# Mutating a nanobody against an acyl-CoA dehydrogenase

The target is an acyl-CoA dehydrogenase from Actinomycetota, possibly just one domain. Its site is mostly helical, mixing nonpolar and charged side chains.

Target sequence: MTLTELQPEPVELLGAACSRATSLIGPDLAALVSARITATLSGVPSTLDGDGLDDRDRDCLALVDQMLIDVASVSDATVASAARHFDSGGLSDFVTATYVTEARIRLGIAADLLLGGMA

Starting nanobody: QVQLVESGGGLVQAGGSLRLACIASGRYFNLYSMAWFRQAPGKEREFVAAIIWYGDSTYYGESVKGRFTISRDNAKNTVYLQMNRLKPEDTAVYFCAATLVVGYLVVSPNAQYFWGQGTQVTVSS

This is the structural model for those sequences.
Amino acid sequence: MTLTELQPEPVELLGAACSRATSLIGPDLAALVSARITATLSGVPSTLDGDGLDDRDRDCLALVDQMLIDVASVSDATVASAARHFDSGGLSDFVTATYVTEARIRLGIAADLLLGGMA
Amino acid sequence: QVQLVESGGGLVQAGGSLRLACIASGRYFNLYSMAWFRQAPGKEREFVAAIIWYGDSTYYGESVKGRFTISRDNAKNTVYLQMNRLKPEDTAVYFCAATLVVGYLVVSPNAQYFWGQGTQVTVSS
């Protein structure tokens, strides 16, 4: 049985949260965050490192990388570098979107390993 | 915002072929999984085909497997649906959709983040 069959309401609500998060930070940044988290957690090589990422994308992905390693150890400098690209409340939106996205991806990996998959 | 615009629909005789295109706006289109759904009058949207953003993995609905092929051209920000050996039962509005979800969940209409406006495909007998 899939996770969706076992837990339809939580899966639906998490999907809605991810969709809302994409709206808040924009489709381009959401795509970068999702791809970086997927690559890091799945061991898939990231194709983003060699491309022409602008400063915002690079600074934001650096924060994502540190949040994935150890959020308690994220430096003030890393936070500040990402924060300068957002207006009031935007960094909070970005951090929230990152966590919701990570949760969705981790749950999918766990469902593939332990169950009949996510859906 | 990602905008999805379908084209290539029309009227075709049974046994014929059509190629649908969906042009996406957005700098990172290649990082989205893309799908086609269809909806006949009075029916729910039905999954047709999907292509995952990495590895070019594809999924097909059972009723179209072997007849339809999904592909993408990242240089043109375009996903295609090649439809061969069309049947009257393939008559529907075809929608392009995009999501950041991966794996089999891409077959769910509720997992899609963005939708196109749809293009009509009519297959006459």

All structures and outcomes here are computed predictions, untested by experiment. Numbering runs sequentially along each chain, without an antibody scheme. Mutations are always in the binder, whose recognition loops are CDR1, CDR2 and CDR3. Each variant is built on the current lead, the best design so far, and compared with it.

## 1. Position 110

After mutating asparagine 110 to alanine, does the nanobody bind more or less avidly?

Result: Apparently neither; predicted binding is unchanged. Neither side chain holds a steady target contact from this CDR3 position, so the amide seems dispensable.

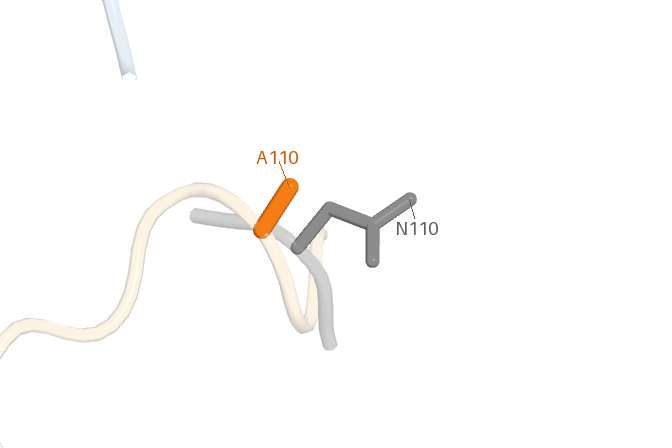
Asparagine 110 to alanine, with the old side chain gray and the new orange; target residues, blue in close-ups, are too distant to appear. Dashes in these pictures mark polar contacts in a single prediction; a bond that most other predictions lack is treated as absent in the text.

## 2. Positions 31 and 54

Do leucine 31 to isoleucine and tyrosine 54 to leucine give the target a stronger partner?

Result: No, a far weaker one is predicted. In the lead, CDR1's Leu31 nestles against target Ala31, Leu32, Ala35 and Leu48, while CDR2's Tyr54 has no lasting contact. The variant cannot be placed reliably, and this pair alone cannot tell us which mutation is responsible.

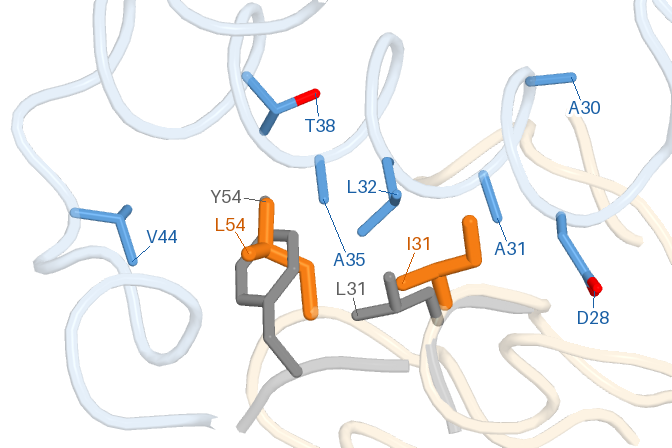
Leucine 31 to isoleucine and tyrosine 54 to leucine, overlaid on the earlier pose near target Ala31, Leu32, Ala35 and Thr38.

## 3. Position 31

Does leucine 31 to isoleucine alone leave binding unchanged?

Result: No, predicted binding falls sharply. This mutation is enough to make the pose uncertain. Isoleucine is just as hydrophobic but branches nearer the backbone, so the target's nonpolar patch probably selects for shape.

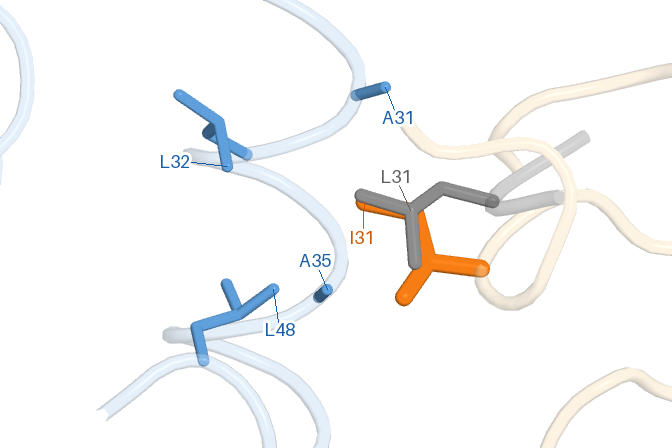
Leucine 31 to isoleucine beside target Ala31, Leu32, Ala35 and Leu48.

## 4. Position 28

With tyrosine 28 changed to histidine, is binding more or less avid?

Result: Less avid, the prediction suggests. CDR1's Tyr28 lies against target Asp28 and Leu32 and hydrogen-bonds to target Asp57. Histidine yields no dependable pose, perhaps because its smaller, more polar ring covers that surface poorly.

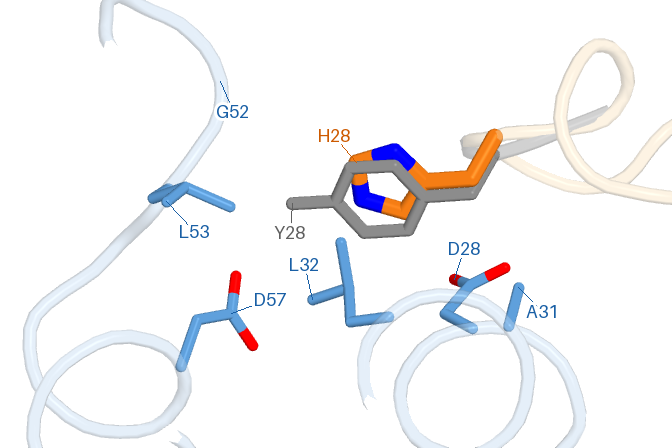
Tyrosine 28 to histidine near target Asp28, Leu32 and Asp57.

## 5. Positions 101 and 114

Do valine 101 to isoleucine and phenylalanine 114 to glycine make a stronger partner?

Result: No, an equivalent one is predicted. In CDR3, Ile101 packs against target Arg104, which valine only grazes, while Gly114 gives up the ring's contacts with target Thr22 and Pro27. Elsewhere, binder Arg27 gains a salt bridge to target Asp57, and binder Tyr104 leaves target Ala119. Gains and losses may cancel.

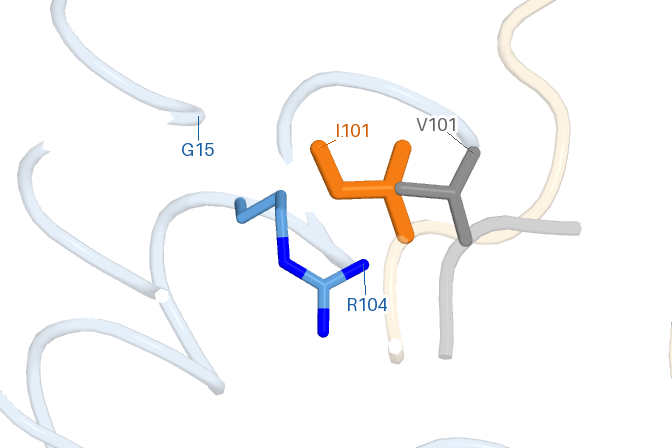
Valine 101 to isoleucine near target Gly15 and Arg104.

## 6. Position 101

Does valine 101 to histidine leave binding unchanged?

Result: Yes, essentially unchanged in the prediction. The ring reaches target Cys18 and Arg104, but extra packing here apparently buys little.

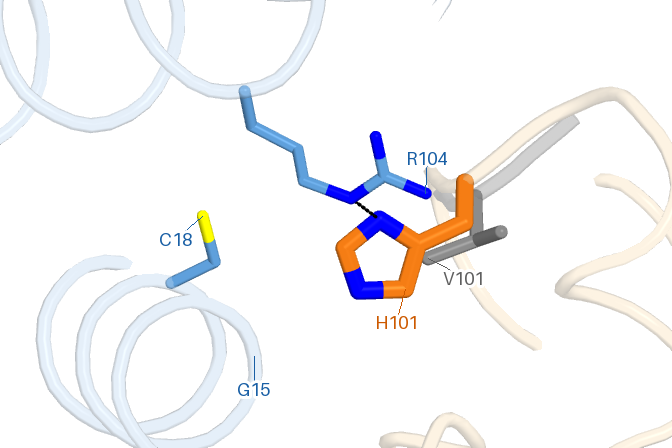
Valine 101 to histidine beside target Cys18 and Arg104.

## 7. Position 31

After leucine 31 to glutamate, does the nanobody bind more or less avidly?

Result: Far less avidly, by prediction, and with no trustworthy pose. A carboxylate among the target's alanines and leucines would presumably shed water without finding a compensating partner.

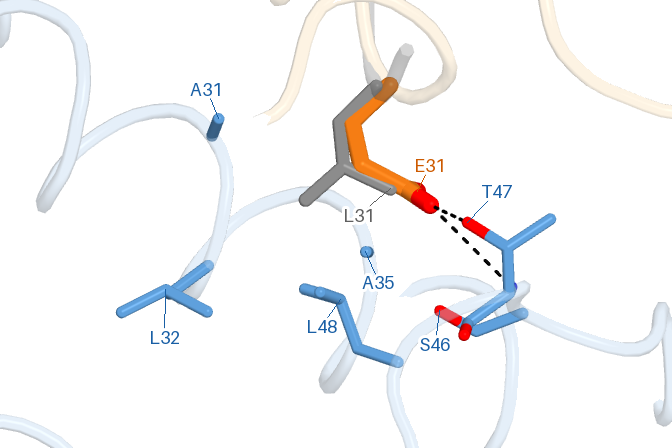
Leucine 31 to glutamate near target Ala31, Leu32, Ala35 and Leu48.

## 8. Position 54

Does tyrosine 54 to isoleucine give the target a stronger partner?

Result: No, a comparable one is predicted. Tyrosine has no steady contact and isoleucine merely brushes target Thr38, suggesting a peripheral position.

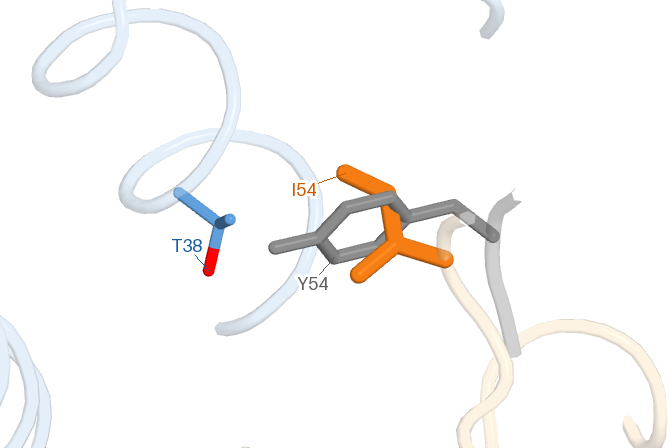
Tyrosine 54 to isoleucine beside target Thr38.

## 9. Positions 32 and 54

Do tyrosine 32 to threonine and tyrosine 54 to asparagine leave binding unchanged?

Result: No, predicted binding drops steeply, and the pose becomes uncertain. CDR1's Tyr32 rests on target Pro27 and Ala31 and hydrogen-bonds to that proline's backbone; threonine is probably too short to do likewise. Since position 54 tolerates isoleucine, suspicion falls on Thr32, though neither mutation is tested alone.

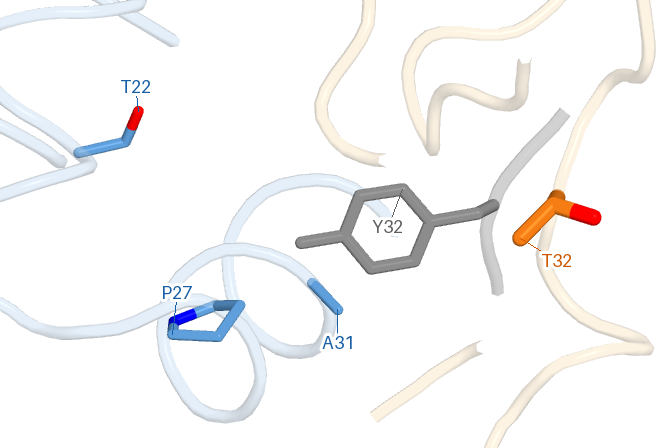
Tyrosine 32 to threonine near target Pro27 and Ala31.

## 10. Position 113

With tyrosine 113 changed to glutamate, is binding more or less avid?

Result: More avid, the prediction suggests. CDR3's Tyr113 packs against target Cys18, Ser19 and Thr22. Glutamate instead hydrogen-bonds to that threonine and forms a salt bridge with target Arg104. Unlike at position 31, the charge finds a partner, which likely explains the gain. This variant becomes the current lead.

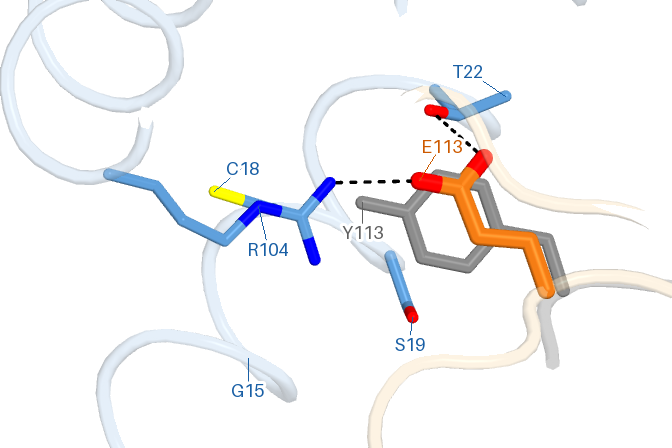
Tyrosine 113 to glutamate among target Cys18, Ser19, Thr22 and Arg104.

## 11. Position 111

Does alanine 111 to leucine make a stronger partner?

Result: Yes, a stronger one is predicted. Alanine hardly reaches target Arg104, whereas leucine extends from CDR3 onto target Val11 and Leu14. Binder Leu105 and Ser108 also settle against target Leu107 and Thr4, respectively. The added hydrophobic burial seems to outweigh CDR1's lost polar links to target Asp54 and Asp57. Leu111 joins Glu113 in the current lead.

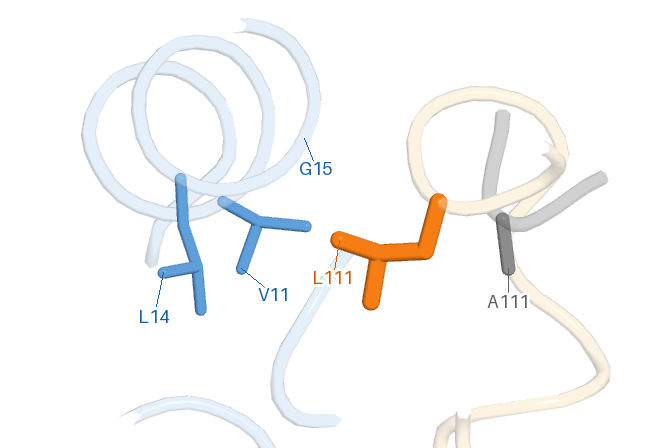
Alanine 111 to leucine beside target Val11 and Leu14.

## 12. Positions 101 and 110

Do valine 101 to serine and asparagine 110 to glycine leave binding unchanged?

Result: No, predicted binding goes up. Valine by now packs against target Arg104; serine keeps that contact and adds a hydrogen bond. Asn110, which has come to touch target Glu12, gives way to a glycine skimming target Gly15. The backbone of binder Leu111 also bonds to target Arg104, and binder Val102 meets target Ile105. The hydroxyl, glycine's flexibility or both may help. Both mutations enter the current lead.

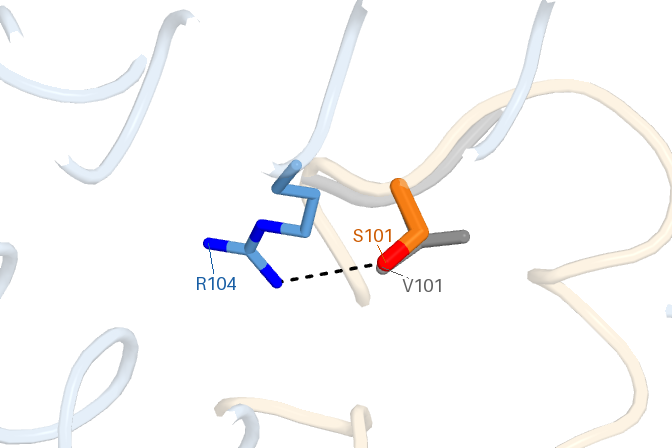
Valine 101 to serine beside target Arg104.

## 13. Position 104

After tyrosine 104 to glycine, does the nanobody bind more or less avidly?

Result: Apparently neither; predicted binding holds steady. This CDR3 residue loses its contact with target Gly117, but keeps its backbone hydrogen bond to target Asp112 and adds one to target Gly108. The backbone may matter more than the ring.

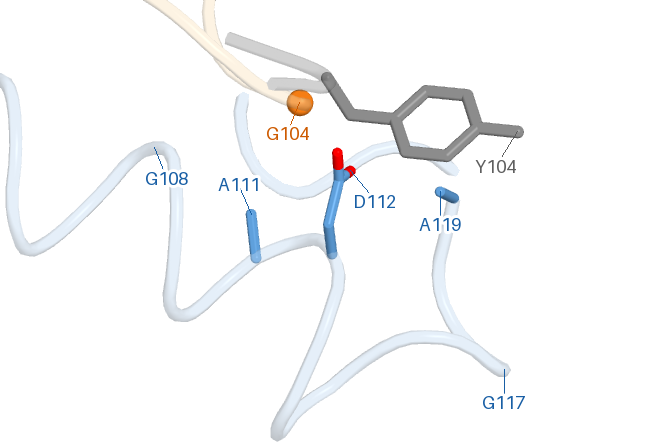
Tyrosine 104 to glycine near target Gly108, Asp112 and Gly117.

## 14. Positions 99 and 108

Do threonine 99 to serine and serine 108 to leucine give the target a stronger partner?

Result: No, an equivalent one is predicted. Both mutations lie in CDR3, where either residue at 99 only grazes target Arg104. Leu108 trades serine's hydrogen bond to target Thr4 for packing against Thr4 and Val11. Meanwhile binder Leu111 loses that valine and binder Ser101 stops packing against target Arg104, so the exchange looks even.

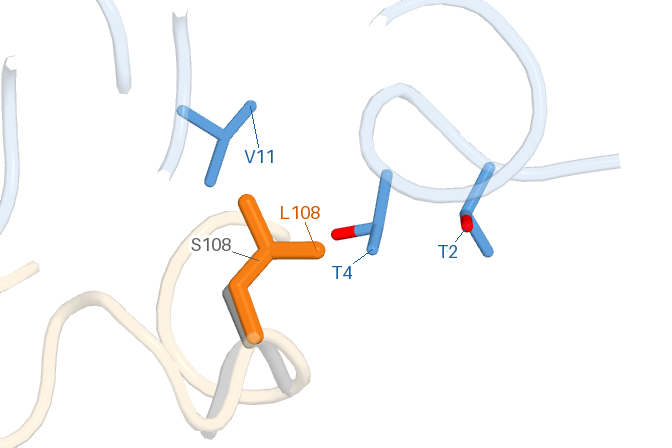
Serine 108 to leucine near target Thr4 and Val11.

## 15. Positions 54 and 99

Do tyrosine 54 to tryptophan and threonine 99 to tryptophan leave binding unchanged?

Result: No, predicted binding falls greatly. Trp54 adds target Thr38 to the Val44 contact that tyrosine now makes, while Trp99 finds no steady partner. The pose shifts: binder Tyr104 gains contact with target Arg104, but both it and binder Tyr59 lose hydrogen bonds to target Asp112. Bulk may displace the loops, though neither tryptophan can be singled out.

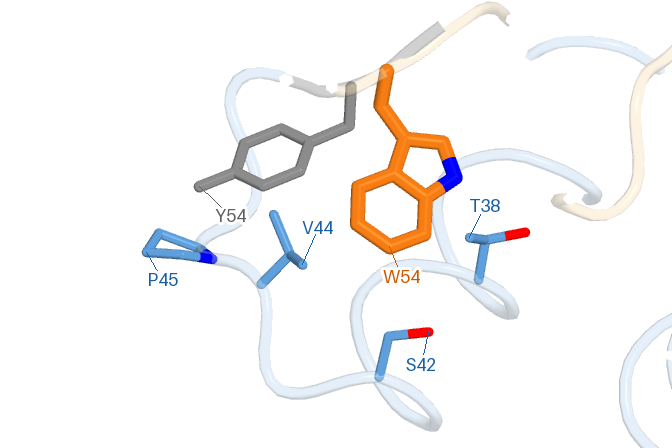
Tyrosine 54 to tryptophan near target Thr38 and Val44.

## 16. Positions 105 and 114

With leucine 105 to tryptophan and phenylalanine 114 to tryptophan, is binding more or less avid?

Result: Far less avid, the prediction suggests. In CDR3, Leu105 lies against target Arg104, Leu107 and Gly108; tryptophan reaches on to target Leu3, Val11 and Leu14. Trp114 touches target Thr22 instead of Pro27. Binder Tyr32 loses its hydrogen bond and its contact with target Ala31, and binder Val102 leaves target Ile105. Either ring might pry these contacts apart.

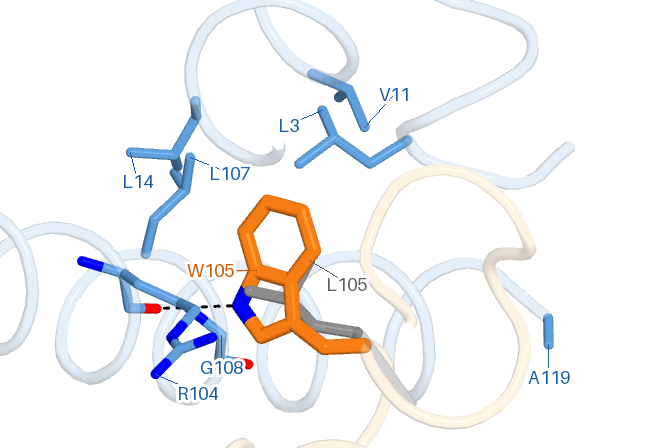
Leucine 105 to tryptophan among target Leu3, Val11, Leu14 and Leu107.

## What this target wants

The best design is variant 12, carrying Ser101, Gly110, Leu111 and Glu113. It is predicted to bind far better than the start, with a confidently modelled interface.

Final sequence: QVQLVESGGGLVQAGGSLRLACIASGRYFNLYSMAWFRQAPGKEREFVAAIIWYGDSTYYGESVKGRFTISRDNAKNTVYLQMNRLKPEDTAVYFCAATLSVGYLVVSPGLQEFWGQGTQVTVSS

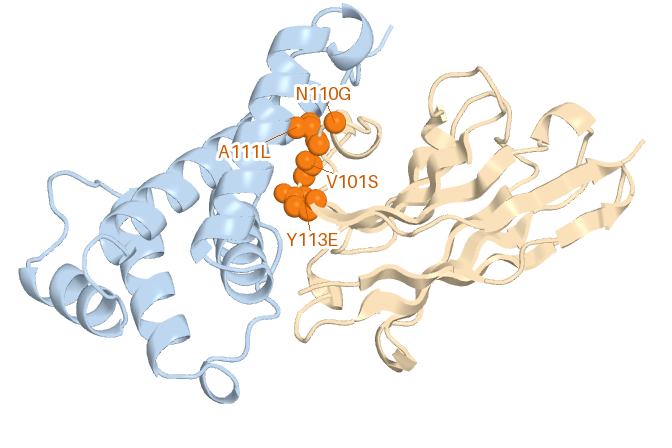
The final complex, with the target pale blue, the binder pale orange and mutated side chains as orange spheres.

In CDR1, the predictions favor leucine at 31 for the target's nonpolar patch, flanked by tyrosines at 28 and, less certainly, 32. Binder Trp53 and Leu100 touch the same helix but remain untested.

In CDR3, they favor polar partners for target Arg104: glutamate at 113, and serine at 101 introduced together with glycine at 110. Leucine at 111 covers target Val11 and Leu14. Binder positions 54, 104 and 108 tolerate some change.

The predictions disfavor isoleucine or glutamate at 31, histidine at 28, and paired tryptophans at 54 and 99 or 105 and 114. Matching shape and charge appears to count for more than adding bulk.